User: What is the target?

Model: It is an ABC transporter domain-containing protein from Chloroflexota, possibly just one domain of the full protein. The site is a stretch of beta strands with neighboring loops and helices, and the binder is a 67-residue minibinder.

User: The target sequence is: MDLREANLAQVRARIGLVTQEVNIFHASVRDNLTLFDDGVPDERIMAVLETLGLVAWLRELPCGLDTPLLPGGAGLSAGQAQVLACARILLRDPDLVILDEASSRLDPATDRLVQTALGRLLDGRTGIIVAHRLDTIAYADDILVMEDGQVREYGSRFALAADPNSRFAGLLRVATEEVTL

The starting binder is: MSEDDSIILIKFFPSVSPDEIAAALSQAFSLETLEKIARFLERRADSERARRLARLIEGALERKRRQ

Predicted structure:
Amino acid sequence: MDLREANLAQVRARIGLVTQEVNIFHASVRDNLTLFDDGVPDERIMAVLETLGLVAWLRELPCGLDTPLLPGGAGLSAGQAQVLACARILLRDPDLVILDEASSRLDPATDRLVQTALGRLLDGRTGIIVAHRLDTIAYADDILVMEDGQVREYGSRFALAADPNSRFAGLLRVATEEVTL
Amino acid sequence: MSEDDSIILIKFFPSVSPDEIAAALSQAFSLETLEKIARFLERRADSERARRLARLIEGALERKRRQ
Repeated sequence: MDLREANLAQVRARIGLVTQEVNIFHASVRDNLTLFDDGVPDERIMAVLETLGLVAWLRELPCGLDTPLLPGGAGLSAGQAQVLACARILLRDPDLVILDEASSRLDPATDRLVQTALGRLLDGRTGIIVAHRLDTIAYADDILVMEDGQVREYGSRFALAADPNSRFAGLLRVATEEVTL
Repeated sequence: MSEDDSIILIKFFPSVSPDEIAAALSQAFSLETLEKIARFLERRADSERARRLARLIEGALERKRRQ
């Protein structure tokens, strides 16, 4: 066995990818979560959903894990599809997660569900997140700001937040504008 | 994945090697975006934090260019 081939396969198995456009198959929630792996027991699926705070969400579905999903995720919001992707990824127990956060406006309940799931997915893991919402920033060590297609700044979250002249601090002030102080 | 306005967040957990992070960066970003980050860091790699990211980005670029 070629050592480079073994290392590449190992890297791919240890990296979870959550994109804005989540591939949803014409199959049950169970099959979409397990990617048709009959060897994944329901106990494992439920443990993952509990970790992500998604059990209540599952119970609201007409048939729970057996609820059919339409091809391409028709009938799912972008947030619901992202929640599904988070659970799919956590089932693989990755060391590193790449995440492109959904930019679509979400209703508040769905948005809270997504943010909770993302936070729990990233806990104890290395993450590379393209964020469009500032709620996600609490998990980061480093911040890289892109503006007008250009890199504007890079640094530690704490240093940039504390620098009143940084673009990041400016973004934080806008996000907290409704809080008088 | 290049955005006009976005915030890229990086969270480091000690069990993940630099090679694994570089592979992930190569998967996450286009060649163009990686090159923009590299150019930015060449002018501003004045801290260990910036030098660390610069090394990771160069590893990601090498992977991208071989494909």

How do they meet?

Model: The binder's strand runs between two target strands, hydrogen bonding to the backbone of Gly127, Ile129 and Ala131 on one side and Asp142, Leu144 and Met146 on the other. Its first helix lies against the target's Leu96, Ile98 and Ile128, and its other helices cover the region from Val151 to Ser156. All structures and binding effects here are computed from modelled interfaces, not measured. Each variant is compared with the reference, meaning the best design so far.

User: Say whether F40N raises binding.

Model: It doesn't; it lowers predicted binding sharply. The binder's Phe40, in the second helix, rests on the target's Val151, Arg152 and Glu153. With asparagine, the complex has no reliable modelled arrangement. A small polar amide probably cannot replace the broad face that the ring lays over this strand.

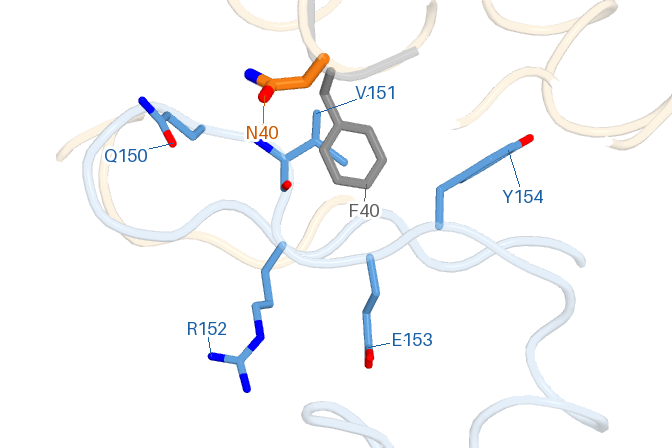
F40N near the target's Val151, Arg152 and Glu153, with the old side chain gray, the new one orange and target residues blue. Each close-up shows one of several predicted models, with close polar atoms joined by dashes; the description keeps to bonds found in a majority of the models.

User: Does L41W render the binder less effective at binding the target?

Model: Yes, far less effective by prediction. Leu41, also in the binder's second helix, only grazes the target's Tyr154, and the tryptophan variant cannot be placed with confidence. So slight a contact explains little, but the bulky indole may crowd the interface or the binder's own helices.

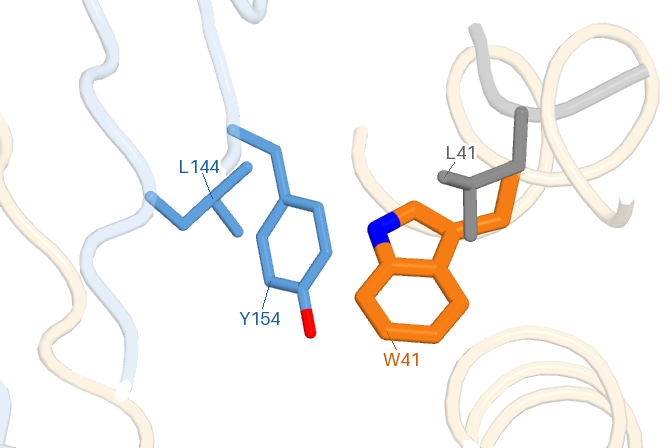
L41W with the target's Leu144 and Tyr154.

User: Is the R49W variant worse at binding than the reference?

Model: Yes, it is predicted to be much worse. Arg49, in the binder's third helix, forms a salt bridge with the target's Asp142 and lies along Tyr154, Gly155 and Ser156. Tryptophan leaves the binding mode uncertain. It has neither the charge nor the flexible reach of arginine, and either loss could matter.

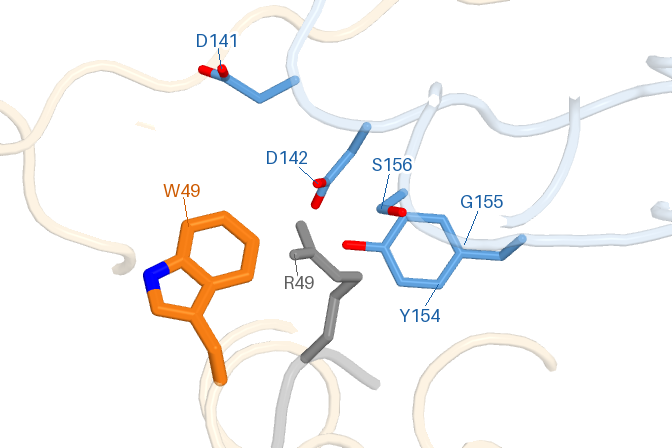
R49W laid onto the earlier design's pose, beside the target's Asp142, Tyr154, Gly155 and Ser156.

User: Say whether F13R raises binding.

Model: It does in the predictions, so this variant becomes the reference. Position 13 is in the loop after the binder's strand. Arginine, like phenylalanine, touches the target's Gly124, Arg125 and Thr126 and keeps a backbone hydrogen bond to Thr126. Meanwhile, the binder's Lys11 loses hydrogen bonds to the target's Leu122 and Arg125, and its Phe12 loses one to Asp141. These contacts don't account for the gain, though a polar side chain may suit this loop better.

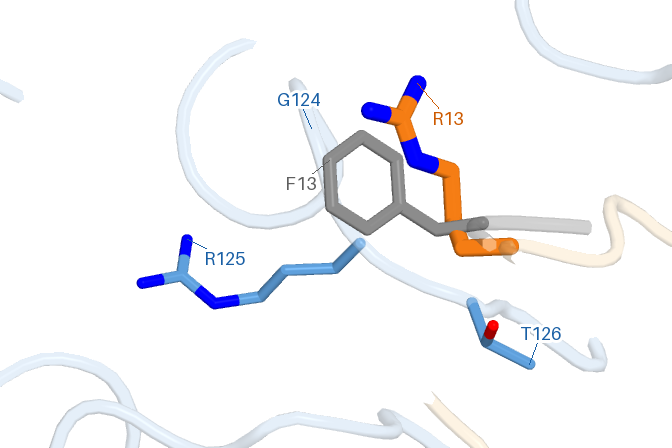
F13R beside the target's Gly124, Arg125 and Thr126.

User: Does I37M render the binder less effective?

Model: No, it is expected to be about equally effective, and Ile37 stays. At this position in the binder's second helix, both side chains sit against the target's Leu144 and Val151. That greasy patch seems to accept a branched or an unbranched hydrophobic residue of similar size.

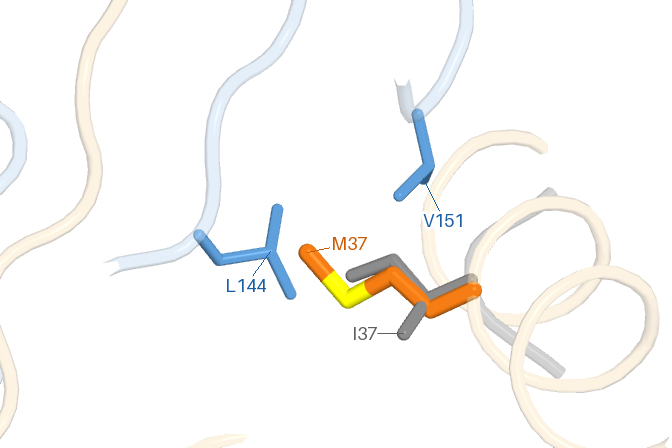
I37M against the target's Leu144 and Val151.

User: Is the S6A variant worse at binding than the reference?

Model: No, they're comparable in the modelling, so Ser6 is retained. This residue of the binder's strand hydrogen bonds to the target's Met146, backbone to backbone. Alanine does the same, which suggests the serine hydroxyl adds little.

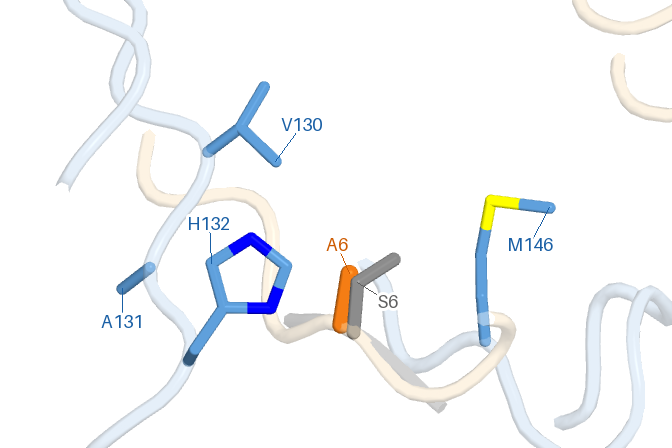
S6A near the target's Val130, Ala131, His132 and Met146.

User: Say whether A24K raises binding.

Model: It doesn't; computed binding falls steeply. Ala24, in the binder's first helix, nestles against the target's Leu96 and Ile98. The lysine variant finds no convincing fit. A long, charged side chain is probably hard to accommodate where a methyl group meets a hydrophobic surface.

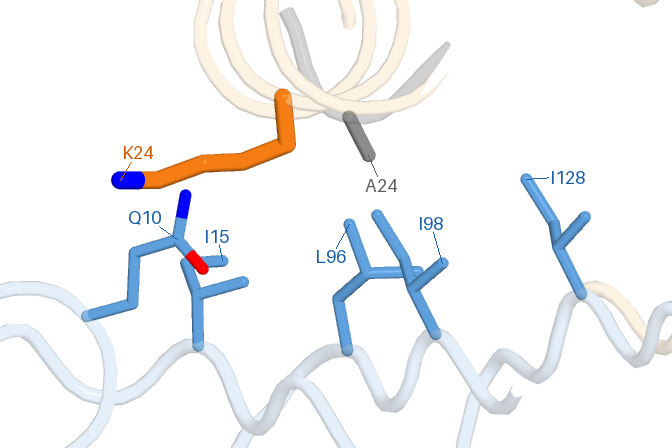
A24K near the target's Ile15, Leu96, Ile98 and Ile128.

User: Does L9I render the binder less effective?

Model: No, it is predicted to work about as well, and the reference is unchanged. Leu9, in the binder's strand, pairs with the backbone of the target's Ile129 and contacts Ile129, Ala131, Thr136 and Ala140. Isoleucine keeps all that and also reaches Ile137 and Ile143. Elsewhere some contacts form and others break, including that of the binder's Phe29 with the target's Val130. The wider reach brings no clear net benefit.

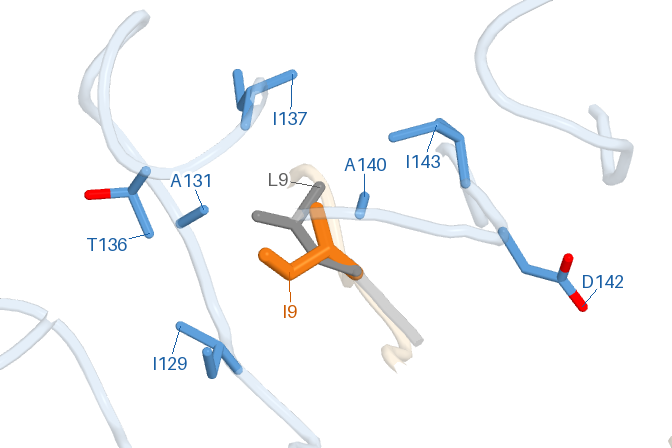
L9I among the target's Ile129, Ala131, Thr136, Ile137, Ala140 and Ile143.

User: Is the F29S variant worse at binding than the reference?

Model: Yes, far worse as modelled. Phe29, in the loop after the binder's first helix, covers the target's Ile128 and Val130. With serine, no dependable complex emerges. Such a small polar residue would likely leave those hydrophobic side chains poorly covered.

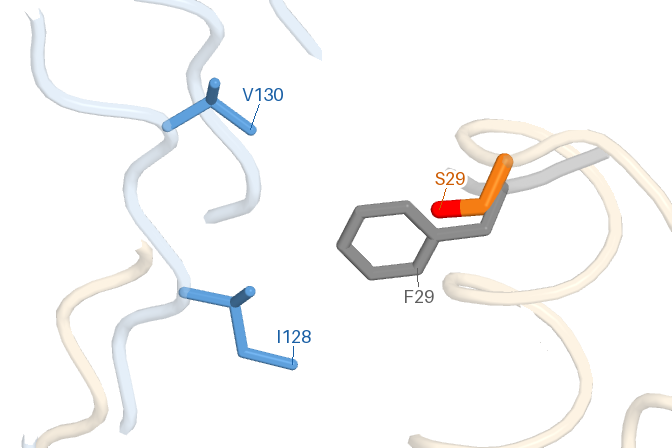
F29S beside the target's Ile128 and Val130.

User: Say whether I21K raises binding.

Model: It doesn't; it lowers predicted binding. Ile21, in the binder's first helix, only brushes the target's Leu96 and Ile128, and lysine makes no lasting contact. The binder's strand gains some packing, but its Arg13 loses packing with the target's Gly124 and Thr126, and its Val16 leaves Asp95. Isoleucine may help mainly by holding the helix and preceding loop in place.

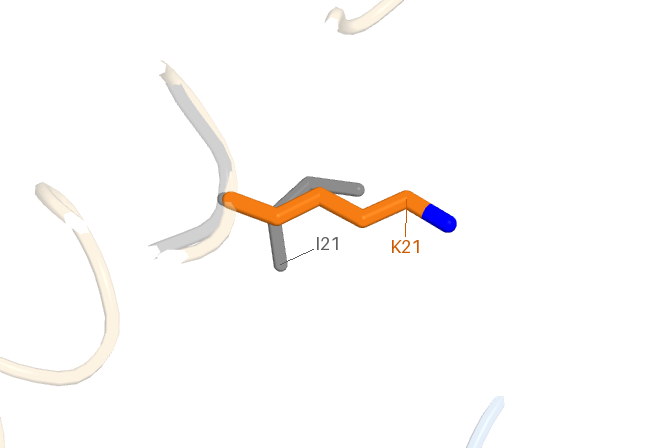
I21K with the old binder laid onto the new pose, and no target residue close enough to be drawn.

User: Does I10F render the binder less effective?

Model: No, it is predicted to be more effective, and it joins F13R in the reference. Ile10, in the binder's strand, makes backbone hydrogen bonds with the target's Asp141 and Asp142. Phenylalanine preserves them and adds packing against Ile128, Asp142, Leu144 and Tyr154. The binder's Lys11 and Phe12 also regain hydrogen bonds to the target's Leu122 and Asp141, although a little nearby packing is lost. The ring plausibly fills a largely hydrophobic space that isoleucine leaves open.

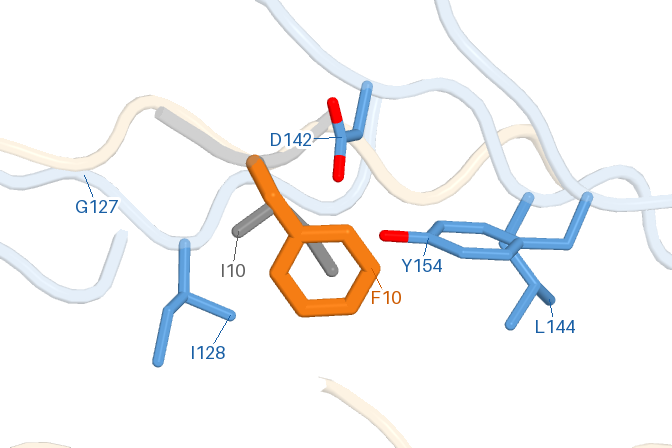
I10F among the target's Ile128, Asp142, Leu144 and Tyr154.

User: Is the L9G variant worse at binding than the reference?

Model: No, its computed binding is better, and the substitution is carried forward. Glycine keeps the backbone pairing with the target's Ile129 but gives up leucine's packing on Ile129, Ala131, Thr136, Ile137 and Ala140. The binder's Ile7 now reaches the target's Ile137 and Ile143, while its Phe12 loses the bond to Asp141. Glycine usually disfavors strands, and the contacts don't fully explain this result. Since isoleucine is no better than leucine, removing bulk here may let the neighboring residues settle more closely.

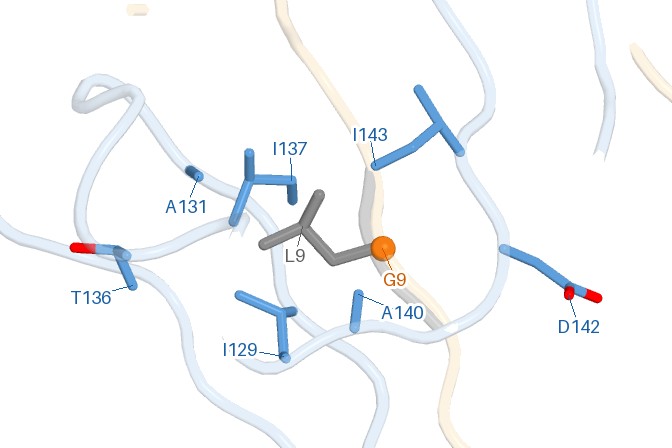
L9G near the target's Ile129, Ala131, Thr136, Ile137, Ala140 and Ile143.

User: Say whether F29Y raises binding.

Model: It doesn't; modelled binding drops, so Phe29 stays. Tyrosine still covers the target's Ile128 and Val130, and the binder's Arg13 gains a salt bridge with Asp141. However, the binder's Ile8, Phe10 and Ala24 lose contact with the target's Met146, Leu144 and Ile98, respectively. The added hydroxyl may disturb the surrounding fit. Together with the serine result, this points to a preference for a large, wholly nonpolar side chain.

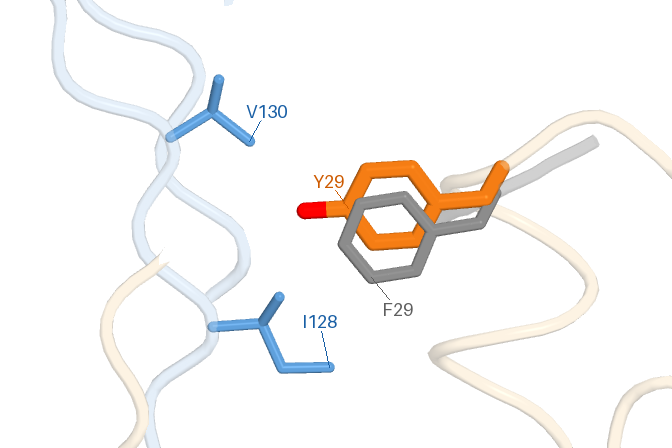
F29Y against the target's Ile128 and Val130.

User: Does E3Y render the binder less effective?

Model: No, the two are expected to be similarly effective, and Glu3 is kept. Near the binder's N terminus, either side chain merely skims the target's Met146. The position appears too peripheral for charge or aromaticity to matter much.

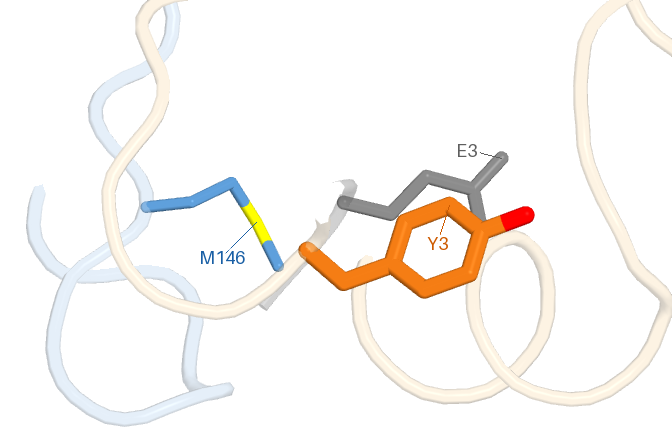
E3Y near the target's Met146.

User: Is the I7V variant worse at binding than the reference?

Model: No, predicted binding is comparable, so Ile7 remains. Both residues of the binder's strand pair with the backbone of the target's Ala131 and touch Ile137 and Ile143. Valine trades contact with Leu171 for Leu134, and the binder's Ile8 loses its contact with Met146. Either branched hydrophobic residue seems adequate.

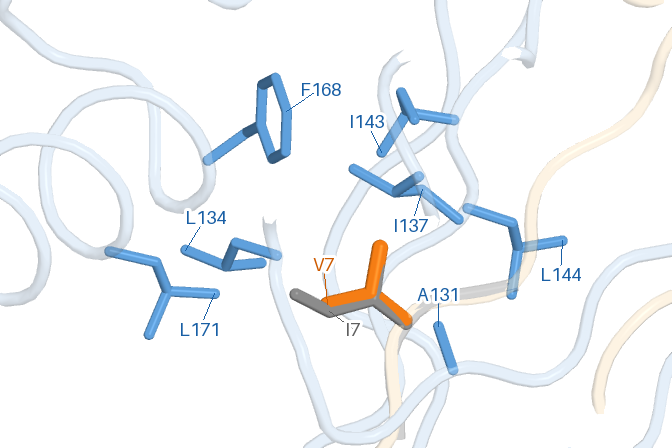
I7V among the target's Ala131, Leu134, Ile137, Ile143 and Leu171.

User: Which design is best overall?

Model: The one combining F13R, I10F and L9G. It is predicted to bind far better than the starting design, with a confidently modelled interface.

Its sequence is: MSEDDSIIGFKFRPSVSPDEIAAALSQAFSLETLEKIARFLERRADSERARRLARLIEGALERKRRQ

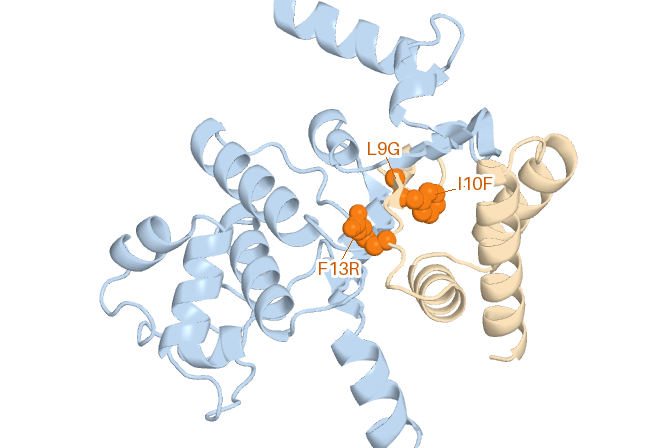
The whole final complex, with the target pale blue, the binder pale orange and the side chains that differ from the start shown as orange spheres.

User: What does this target want from a binder?

Model: The predictions favor a strand, binder residues 6 to 11, whose backbone pairs with the target on both sides. Along it, they favor a branched hydrophobic residue at 7, glycine at 9 and phenylalanine at 10, with arginine in the following loop at 13.

Around that strand, they favor a small residue at binder position 24 against the target's Leu96 and Ile98, phenylalanine at 29 over Ile128 and Val130, a medium hydrophobic residue at 37 on Leu144, phenylalanine at 40 over Val151 to Glu153, and arginine at 49 paired with Asp142. Binder positions 3 and 6 tolerate the alternatives tried.

The substitutions to avoid, by these predictions, are lysine at binder position 21 or 24, a small polar residue at 29 or 40, tyrosine at 29, and tryptophan at 41 or 49.